Target, beta-1,4-galactosyltransferase: MILLSIGNHTQQFDRLLTKMDNLVADGKIKDVIAVIGNSPYEPKNYKWYRFVDYKKYTELEKKSSVVVVHAGVGSIMSALELGKPVVVVPRQAKFNEHIDDHQVYTAKELEKQGKVIAVYDISDLADAIKMAEKFKPKGMKDKSTVLDIIKSKLDEWS

Starting nanobody, numbered sequentially along the chain: QVQLQESGGGLVQAGGSLRLSCAASGRTFSSYTMGWFRQAPGKEREFVATVLPTIEKAVYADFVKGRFTLSRDNAKNMVYLQMNSLKPEDTAVYYCGAREGYSVSKNPKYRDYWGQGTQVTVSS

Folding the sequences together gives this model.
């Protein structure tokens, strides 16, 4: 099962939701469950919720073989703490998905550290998901390493 | 910070084979996504193949259609591109490109380090 989560931002992330919908329709991926927040697009080919509580979200994460998320630090760290392969699609200001490009910087840093597989051009999403099935993120067994990543990211963003 | 040098290019007749090599020097080769790109005269640099760190499976451009095989040898800091059934349209300068981390991007702008390139010429 693939868990898709796009965060609770007021801005849409329909670029990701529609691409995932097309990939399911074309038989490129299957068994997708999404948490779509405030985004207006309603997927046709996979199950979705707008919002779920923490307990339900954790249940979905535990059942997942791959987690596809926006580049929110909380969402990424939650999946990594469970040892899940993470595909990150950062929200970009040019697509009206966020007020700035902070998620792009988060994605680039975690990609470089071997924590996630990052997707910047949505056309790469299918290959990224396929590769994620074989991906083991580095250093996720050590909570102190996770805290060091967060601290480094906060320093870069300041 | 890796330095990359391609080799193995040359002139070959259509239907022939070449094996390109990319020698990497510098730190932590095994943590780099490695890839091959090509640039024909008057065209933009285009994706050929890439392999992520620790993942054996490679991603290929659609035009490859099973003719090329990418492999890496972390012990020797080498990446290879075996090119079979070569066509005149495969004529290009072939570049080895690298980025630290996991990137399946087919866009050349998501590679940070490049070799000098090696010329492949396929005659009809």
């Amino acid at each position: 099962m693939i868990l898709l989560s796009i965060g609770n931002h007021t801005q849409q992330f329909d670029r990701l939701l529609t691409k995932m919908d097309n990939l399911v329709a074309d038989g490129k991926i299957k068994d997708v469950i999404a948490v779509i927040g405030n985004s207006p697009y309603e997927p046709k080919n996979y199950k979705w919720y707008r919002f779920v509580d923490y307990k339900k979200y954790t249940e979905l994460e535990k059942k997942s073989s791959v987690v596809v998320v926006h580049a929110g630090v909380g969402s990424i760290m939650s999946a990594l703490e469970l040892g899940k392969p993470v595909v990150v699609v950062p929200r970009q200001a040019k697509f009206n998905e966020h007020i700035d490009d902070h998620q792009v910087y988060t994605a680039k840093e975690l990609e470089k550290q071997g924590k996630v597989i990052a997707v910047y051009d949505i056309s790469d999403l299918a290959d990224a998901i396929k590769m994620a099935e074989k991906f083991k993120p580095k250093g996720m067994k050590d909570k102190s390493t996770v805290l060091d990543i967060i601290k480094s990211k906060l320093d870069e963003w300041s | 910070q890796v330095q990359l040098q391609e080799s193995g290019g040359g002139l070959v007749q259509a239907g022939g084979s070449l094996r390109l090599s990319c020698a990497a020097s510098g730190r932590t080769f095994s943590s780099y996504t490695m890839g091959w790109f090509r640039q024909a005269p008057g065209k933009e640099r285009e994706f050929v193949a890439t392999v992520l760190p620790t993942i054996e499976k490679a991603v290929y451009a659609d035009f490859v259609k099973g003719r090329f095989t990418l492999s890496r040898d972390n012990a020797k800091n080498m990446v290879y591109l075996q090119m079979n059934s070569l066509k005149p349209e495969d004529t290009a300068v072939y570049y080895c490109g690298a980025r630290e981390g996991y990137s399946v991007s087919k866009n050349p702008k998501y590679r940070d380090y490049w070799g000098q390139g090696t010329q492949v010429t396929v005659s009809s």

All structures and outcomes described here were predicted by a structural model and remain unverified by experiment.

## Variant 1: position 102

Glycine was put in place of the binder's Tyr102, a CDR3 residue that rested against target Gly114, Ile117 and Phe135. Predicted binding suffered greatly, and the starting sequence remained the working design. No reliable binding arrangement emerged, probably because glycine left this nonpolar patch uncovered.

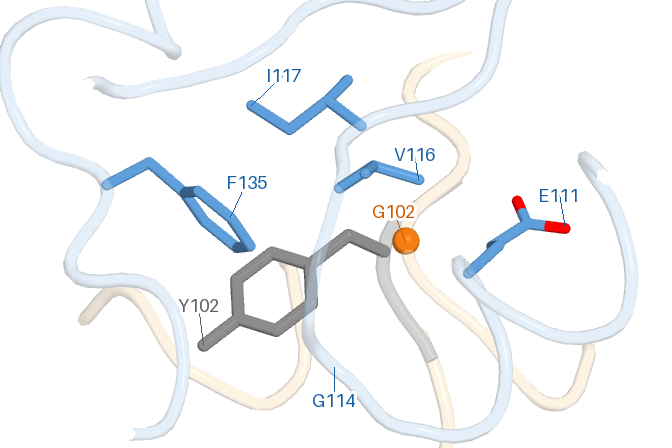
Glycine (orange) in place of binder Tyr102 (gray), with target Glu111, Gly114, Val116, Ile117 and Phe135 in blue. Here and below, any dashes link polar atoms that lie close in one sampled model; some don't hold up in repeat predictions, and the text doesn't count them.

## Variant 2: position 102

Tryptophan was tried in place of the same tyrosine, over target Ile117 and Phe135. The working design was predicted to remain the better binder. The variant could not be placed with confidence, although it lost less than the glycine variant, suggesting that a larger ring was an imperfect substitute.

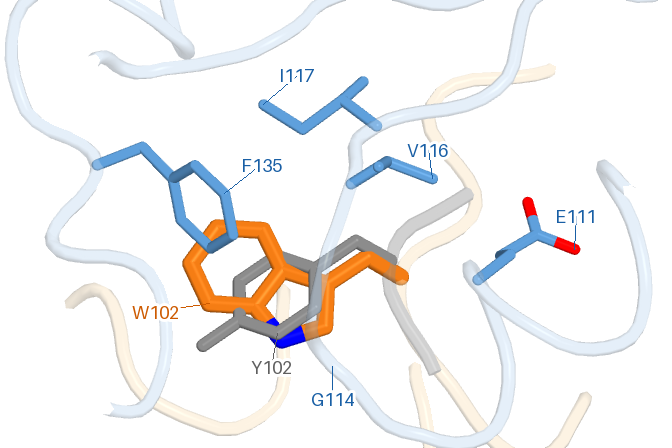
Tryptophan in place of Tyr102, with target Gly114, Ile117 and Phe135.

## Variant 3: position 99

Serine was introduced in place of CDR3 Arg99, which formed a salt bridge with target Glu111. The predicted advantage lay heavily with the working design. The variant's binding geometry was uncertain, and a short, neutral serine presumably could not replace the charge pair.

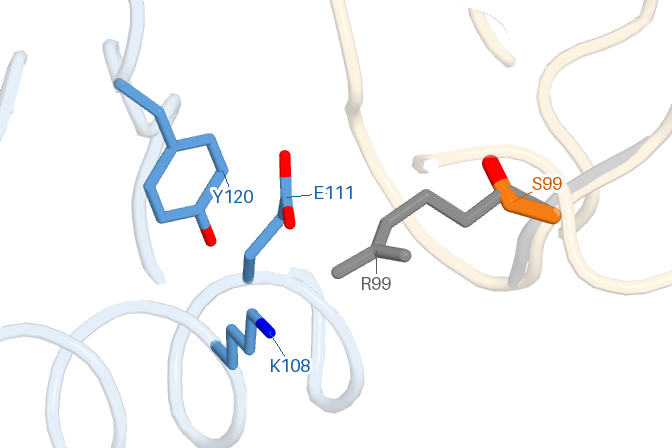
Serine in place of Arg99, with target Lys108, Glu111 and Tyr120.

## Variant 4: position 101

This variant carried serine in place of CDR3 Gly101, which only grazed target Glu111 and Lys112. It was predicted to bind much less tightly than the working design. No dependable complex was obtained; the loop may have needed glycine's small size or backbone freedom.

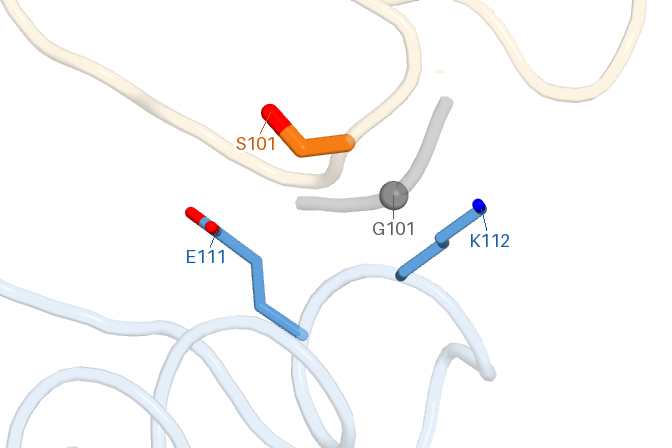
Serine in place of Gly101, with target Glu111 and Lys112.

## Variant 5: position 106

Arginine was put in place of CDR3 Lys106, the salt-bridge partner of target Asp127. The replacement was predicted to benefit binding and entered the working design. Arginine kept the bridge, while its backbone and the neighboring binder Ser105 gained hydrogen bonds to target Asp124. Fuller engagement of this acidic helix probably explained the gain.

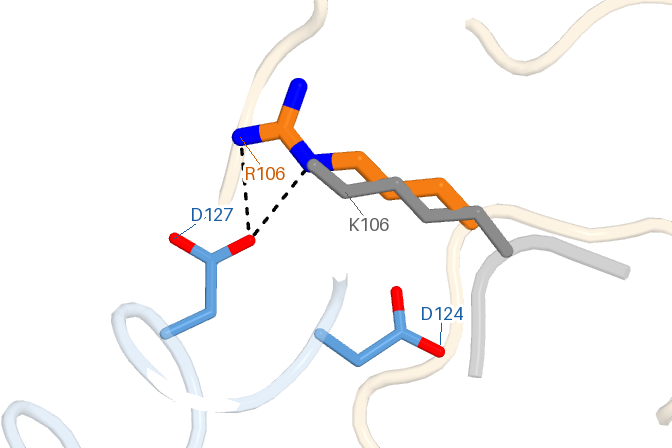
Arginine in place of Lys106, with target Asp124 and Asp127.

## Variant 6: position 57

Valine was tried in place of CDR2 Lys57, which lay near the like-charged target Lys134. The result was a large loss in predicted affinity, and valine was dropped. The model found no convincing placement, so removing the repulsion was apparently insufficient; a branched, nonpolar side chain may have suited this charged site poorly.

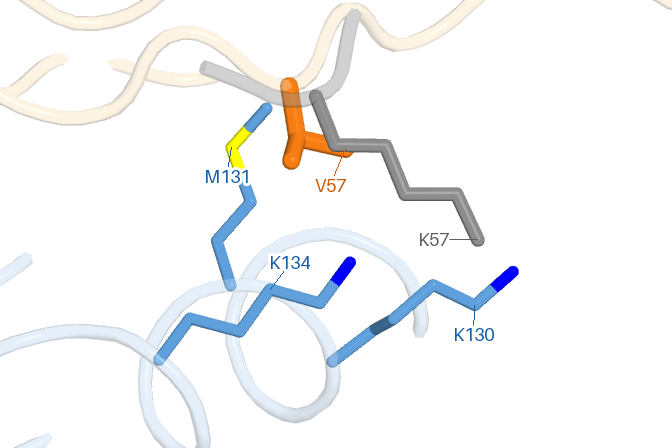
Valine in place of Lys57, with target Lys130, Met131 and Lys134.

## Variant 7: positions 31, 57 and 106

The binder received leucine in place of CDR1 Ser31, proline in place of Lys57 and lysine in place of Arg106. The old residues had, respectively, brushed target Lys138, faced target Lys134 and bonded with target Asp124 and Asp127. Predicted binding suffered severely, and none was kept. Without a trustworthy structure, the loss could not be traced to particular contacts or to any one replacement.

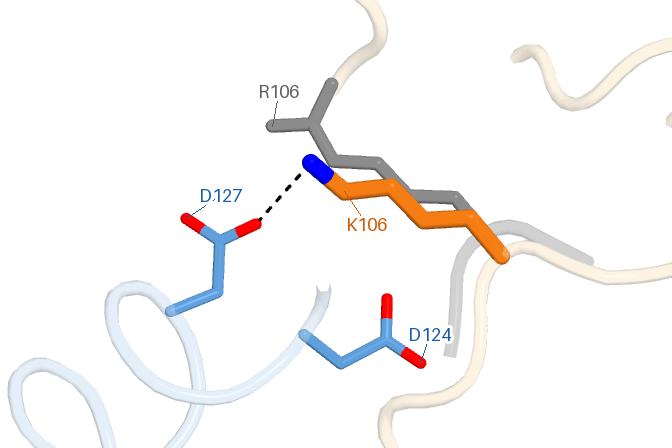
Lysine in place of Arg106, with target Asp124 and Asp127.

## Variant 8: position 57

Aspartate was introduced in place of binder Lys57, still close to target Lys134. The variant was predicted to outperform the working design and succeeded it. Asp57 lay against that target lysine and formed a salt bridge with it, so the gain probably came from turning repulsion into attraction.

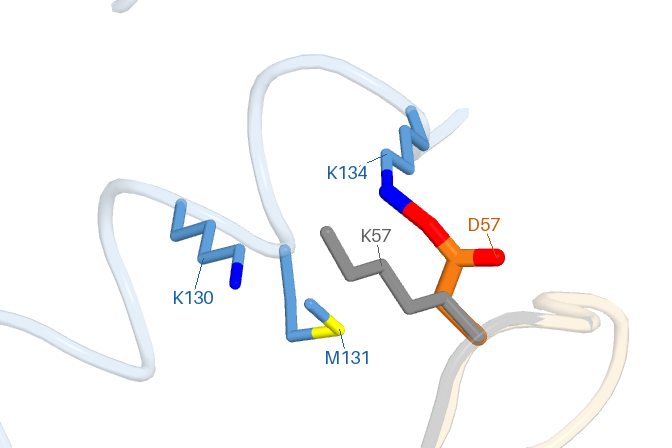
Aspartate in place of Lys57, with target Lys130, Met131 and Lys134.

## Variant 9: positions 57, 102 and 106

This variant combined proline in place of Asp57, asparagine in place of Tyr102 and lysine in place of Arg106. The old residues had engaged the target's Lys134, nonpolar patch and acidic helix, respectively. The prediction strongly favored the working design, which was retained.

Proline still touched target Lys134 but lacked the salt bridge. Asparagine kept contact with target Ile117 and Phe135 and hydrogen-bonded to the backbone of Val116, but lost the Gly114 contact and a backbone bond to Ala118. Lysine preserved arginine's interactions, while binder Val104 lost contact with target Asp127. The missing bridge and ring were plausible causes, though their effects could not be separated.

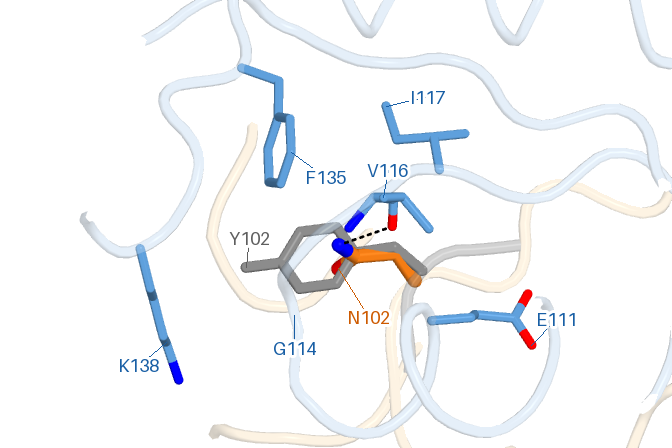
Asparagine in place of Tyr102, with target Gly114, Val116, Ile117 and Phe135.

## Variant 10: positions 55, 57 and 106

The binder received methionine in place of CDR2 Ile55, arginine in place of Asp57 and serine in place of Arg106. Isoleucine had touched target Met131, Lys134 and Phe135, and the other two had bridged to target Lys134 and Asp127. The variant was predicted to bind far less tightly and was set aside. Its placement was unresolved, possibly because two charge pairs were removed together.

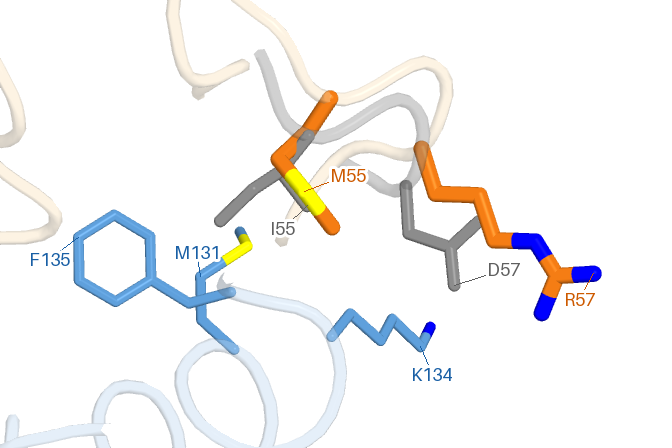
Methionine in place of Ile55 and arginine in place of Asp57, with target Met131, Lys134 and Phe135.

## Variant 11: position 55

Methionine alone was put in place of binder Ile55, which sat against target Met131, Lys134 and Phe135. The replacement was predicted to be beneficial and was carried forward. Methionine touched the same residues, while binder Glu100 and Val104 lost contact with target Lys112 and Met131, respectively. These contacts did not explain the gain, although a flexible side chain may have fitted more comfortably.

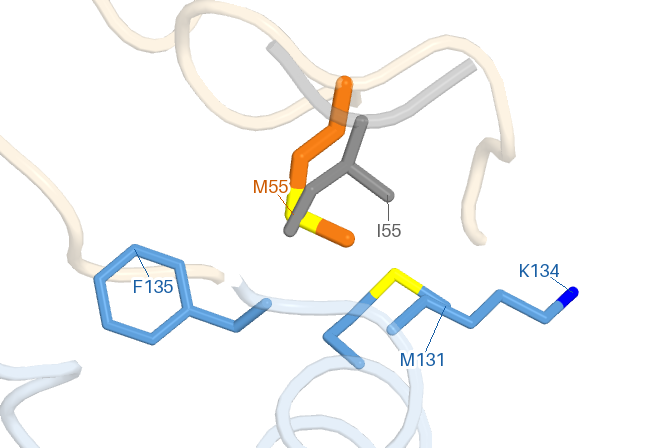
Methionine in place of Ile55, with target Met131, Lys134 and Phe135.

## Variant 12: positions 31, 103 and 106

This variant combined lysine in place of Ser31, alanine in place of CDR3 Ser103 and lysine in place of Arg106. Ser31 had made no lasting contact, Ser103 had hydrogen-bonded to target Glu111 and Ala118, and Arg106 had engaged target Asp124 and Asp127. The result was a large gain in predicted affinity, and all three entered the working design.

Lys31 found no steady partner, and Ala103 exchanged serine's hydrogen bonds for contact with target Tyr120. Lys106 bridged to both aspartates, kept the backbone bond to target Asp124 and hydrogen-bonded to the backbone of target Ser123. Binder Glu100 regained target Lys112, and binder Ser105 now bonded to Asp124 through its backbone. CDR3 may have settled more favorably as a whole, but no single replacement could be credited, particularly as arginine had earlier surpassed lysine at position 106.

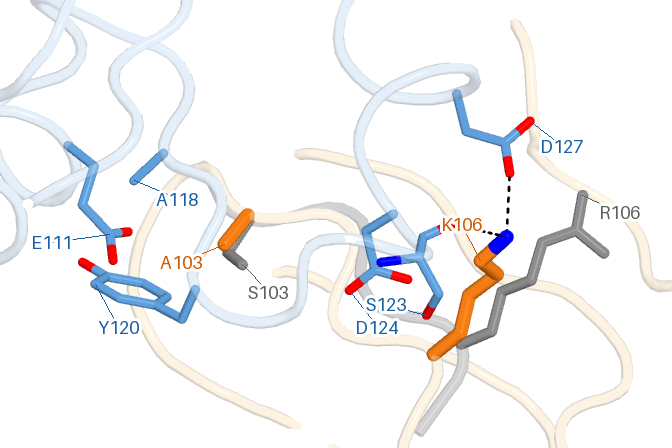
Lysine in place of Arg106 and alanine in place of Ser103, with target Tyr120, Ser123, Asp124 and Asp127.

## Variant 13: position 103

Proline was tried in place of binder Ala103, which leaned on target Tyr120. Predicted binding suffered sharply, so alanine stayed. No reliable complex emerged, perhaps because proline's ring constrained the backbone and removed its hydrogen-bond donor.

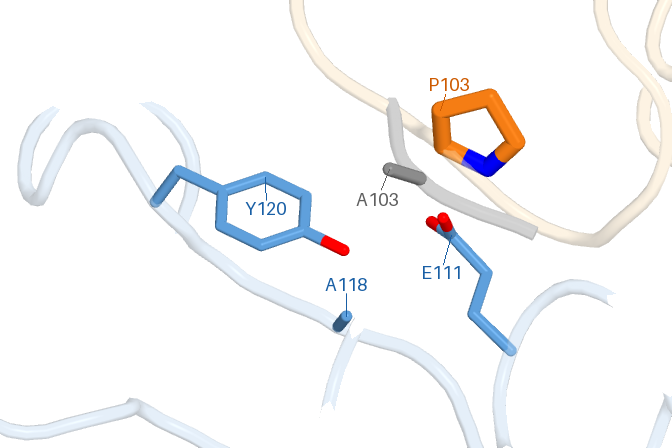
Proline in place of Ala103, with target Glu111, Ala118 and Tyr120.

## Variant 14: position 101

Tryptophan was introduced in place of binder Gly101, which lightly contacted target Glu111 and Lys112. The working design was predicted to remain by far the better binder. As with serine, the binding arrangement was uncertain, again suggesting that the loop had little tolerance for a side chain here.

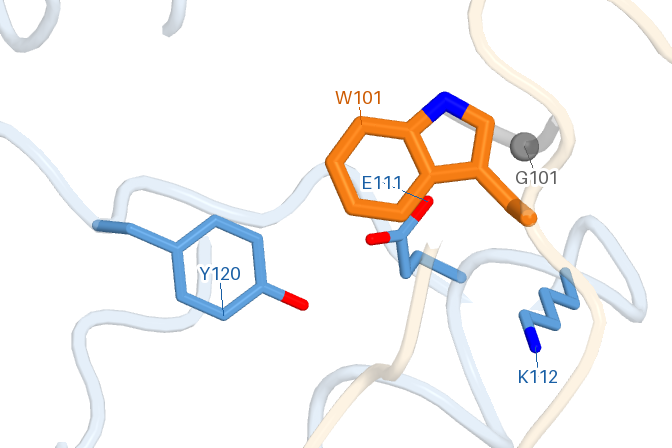
Tryptophan in place of Gly101, laid onto the earlier design's pose, with target Glu111, Lys112 and Tyr120.

## Variant 15: position 102

Glutamate was put in place of binder Tyr102, which lay against target Glu111, Gly114, Ile117 and Phe135 and made backbone hydrogen bonds with Glu111 and Ala118. The working design held a large predicted advantage. Glutamate kept the backbone bonds but retained packing only with target Phe135, and binder Asp57, Glu100 and Ala103 also lost packing contacts. A charged side chain was probably a poor substitute for the ring on this nonpolar surface.

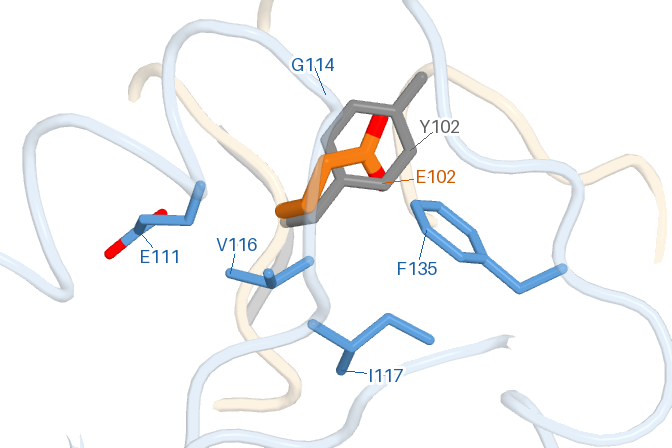
Glutamate in place of Tyr102, with target Glu111, Gly114, Ile117 and Phe135.

## Final design and target preferences

Variant 12 was the best overall, with far stronger predicted binding than the starting nanobody. It carried lysine in place of Ser31, methionine in place of Ile55, aspartate in place of Lys57 and alanine in place of Ser103, while position 106 had returned to lysine.

Final sequence: QVQLQESGGGLVQAGGSLRLSCAASGRTFSKYTMGWFRQAPGKEREFVATVLPTMEDAVYADFVKGRFTLSRDNAKNMVYLQMNSLKPEDTAVYYCGAREGYAVSKNPKYRDYWGQGTQVTVSS

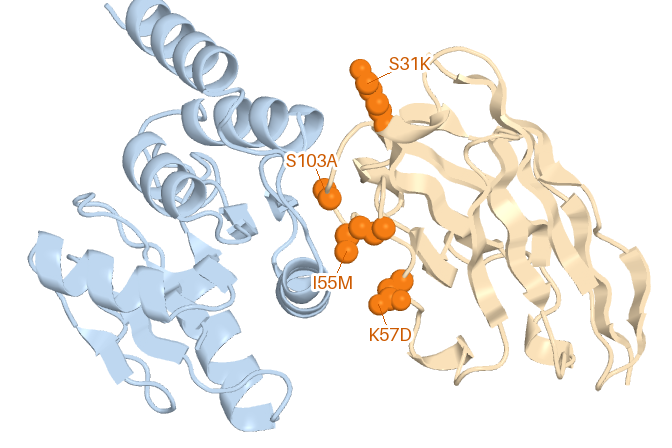
The final complex, with the target pale blue, the binder pale orange and side chains differing from the start as orange spheres.

CDR2 and CDR3 carried the confidently modelled interface. At its nonpolar center, the predictions favored binder tyrosine at 102 over target Ile117 and Phe135, and methionine at 55 against target Met131. Around these, they favored complementary charges: arginine at 99 for target Glu111, aspartate at 57 for target Lys134, and a basic residue at 106 for target Asp124 and Asp127. The best combination paired lysine at 106 with a small alanine at 103 beside target Tyr120. Binder Leu52, Val59, Val104 and Tyr110 added packing but were never varied.

The predictions disfavored serine or tryptophan in place of the binder's Gly101, proline at 103, valine at 57, serine at 99, and every tested departure from Tyr102, whether smaller, larger or charged.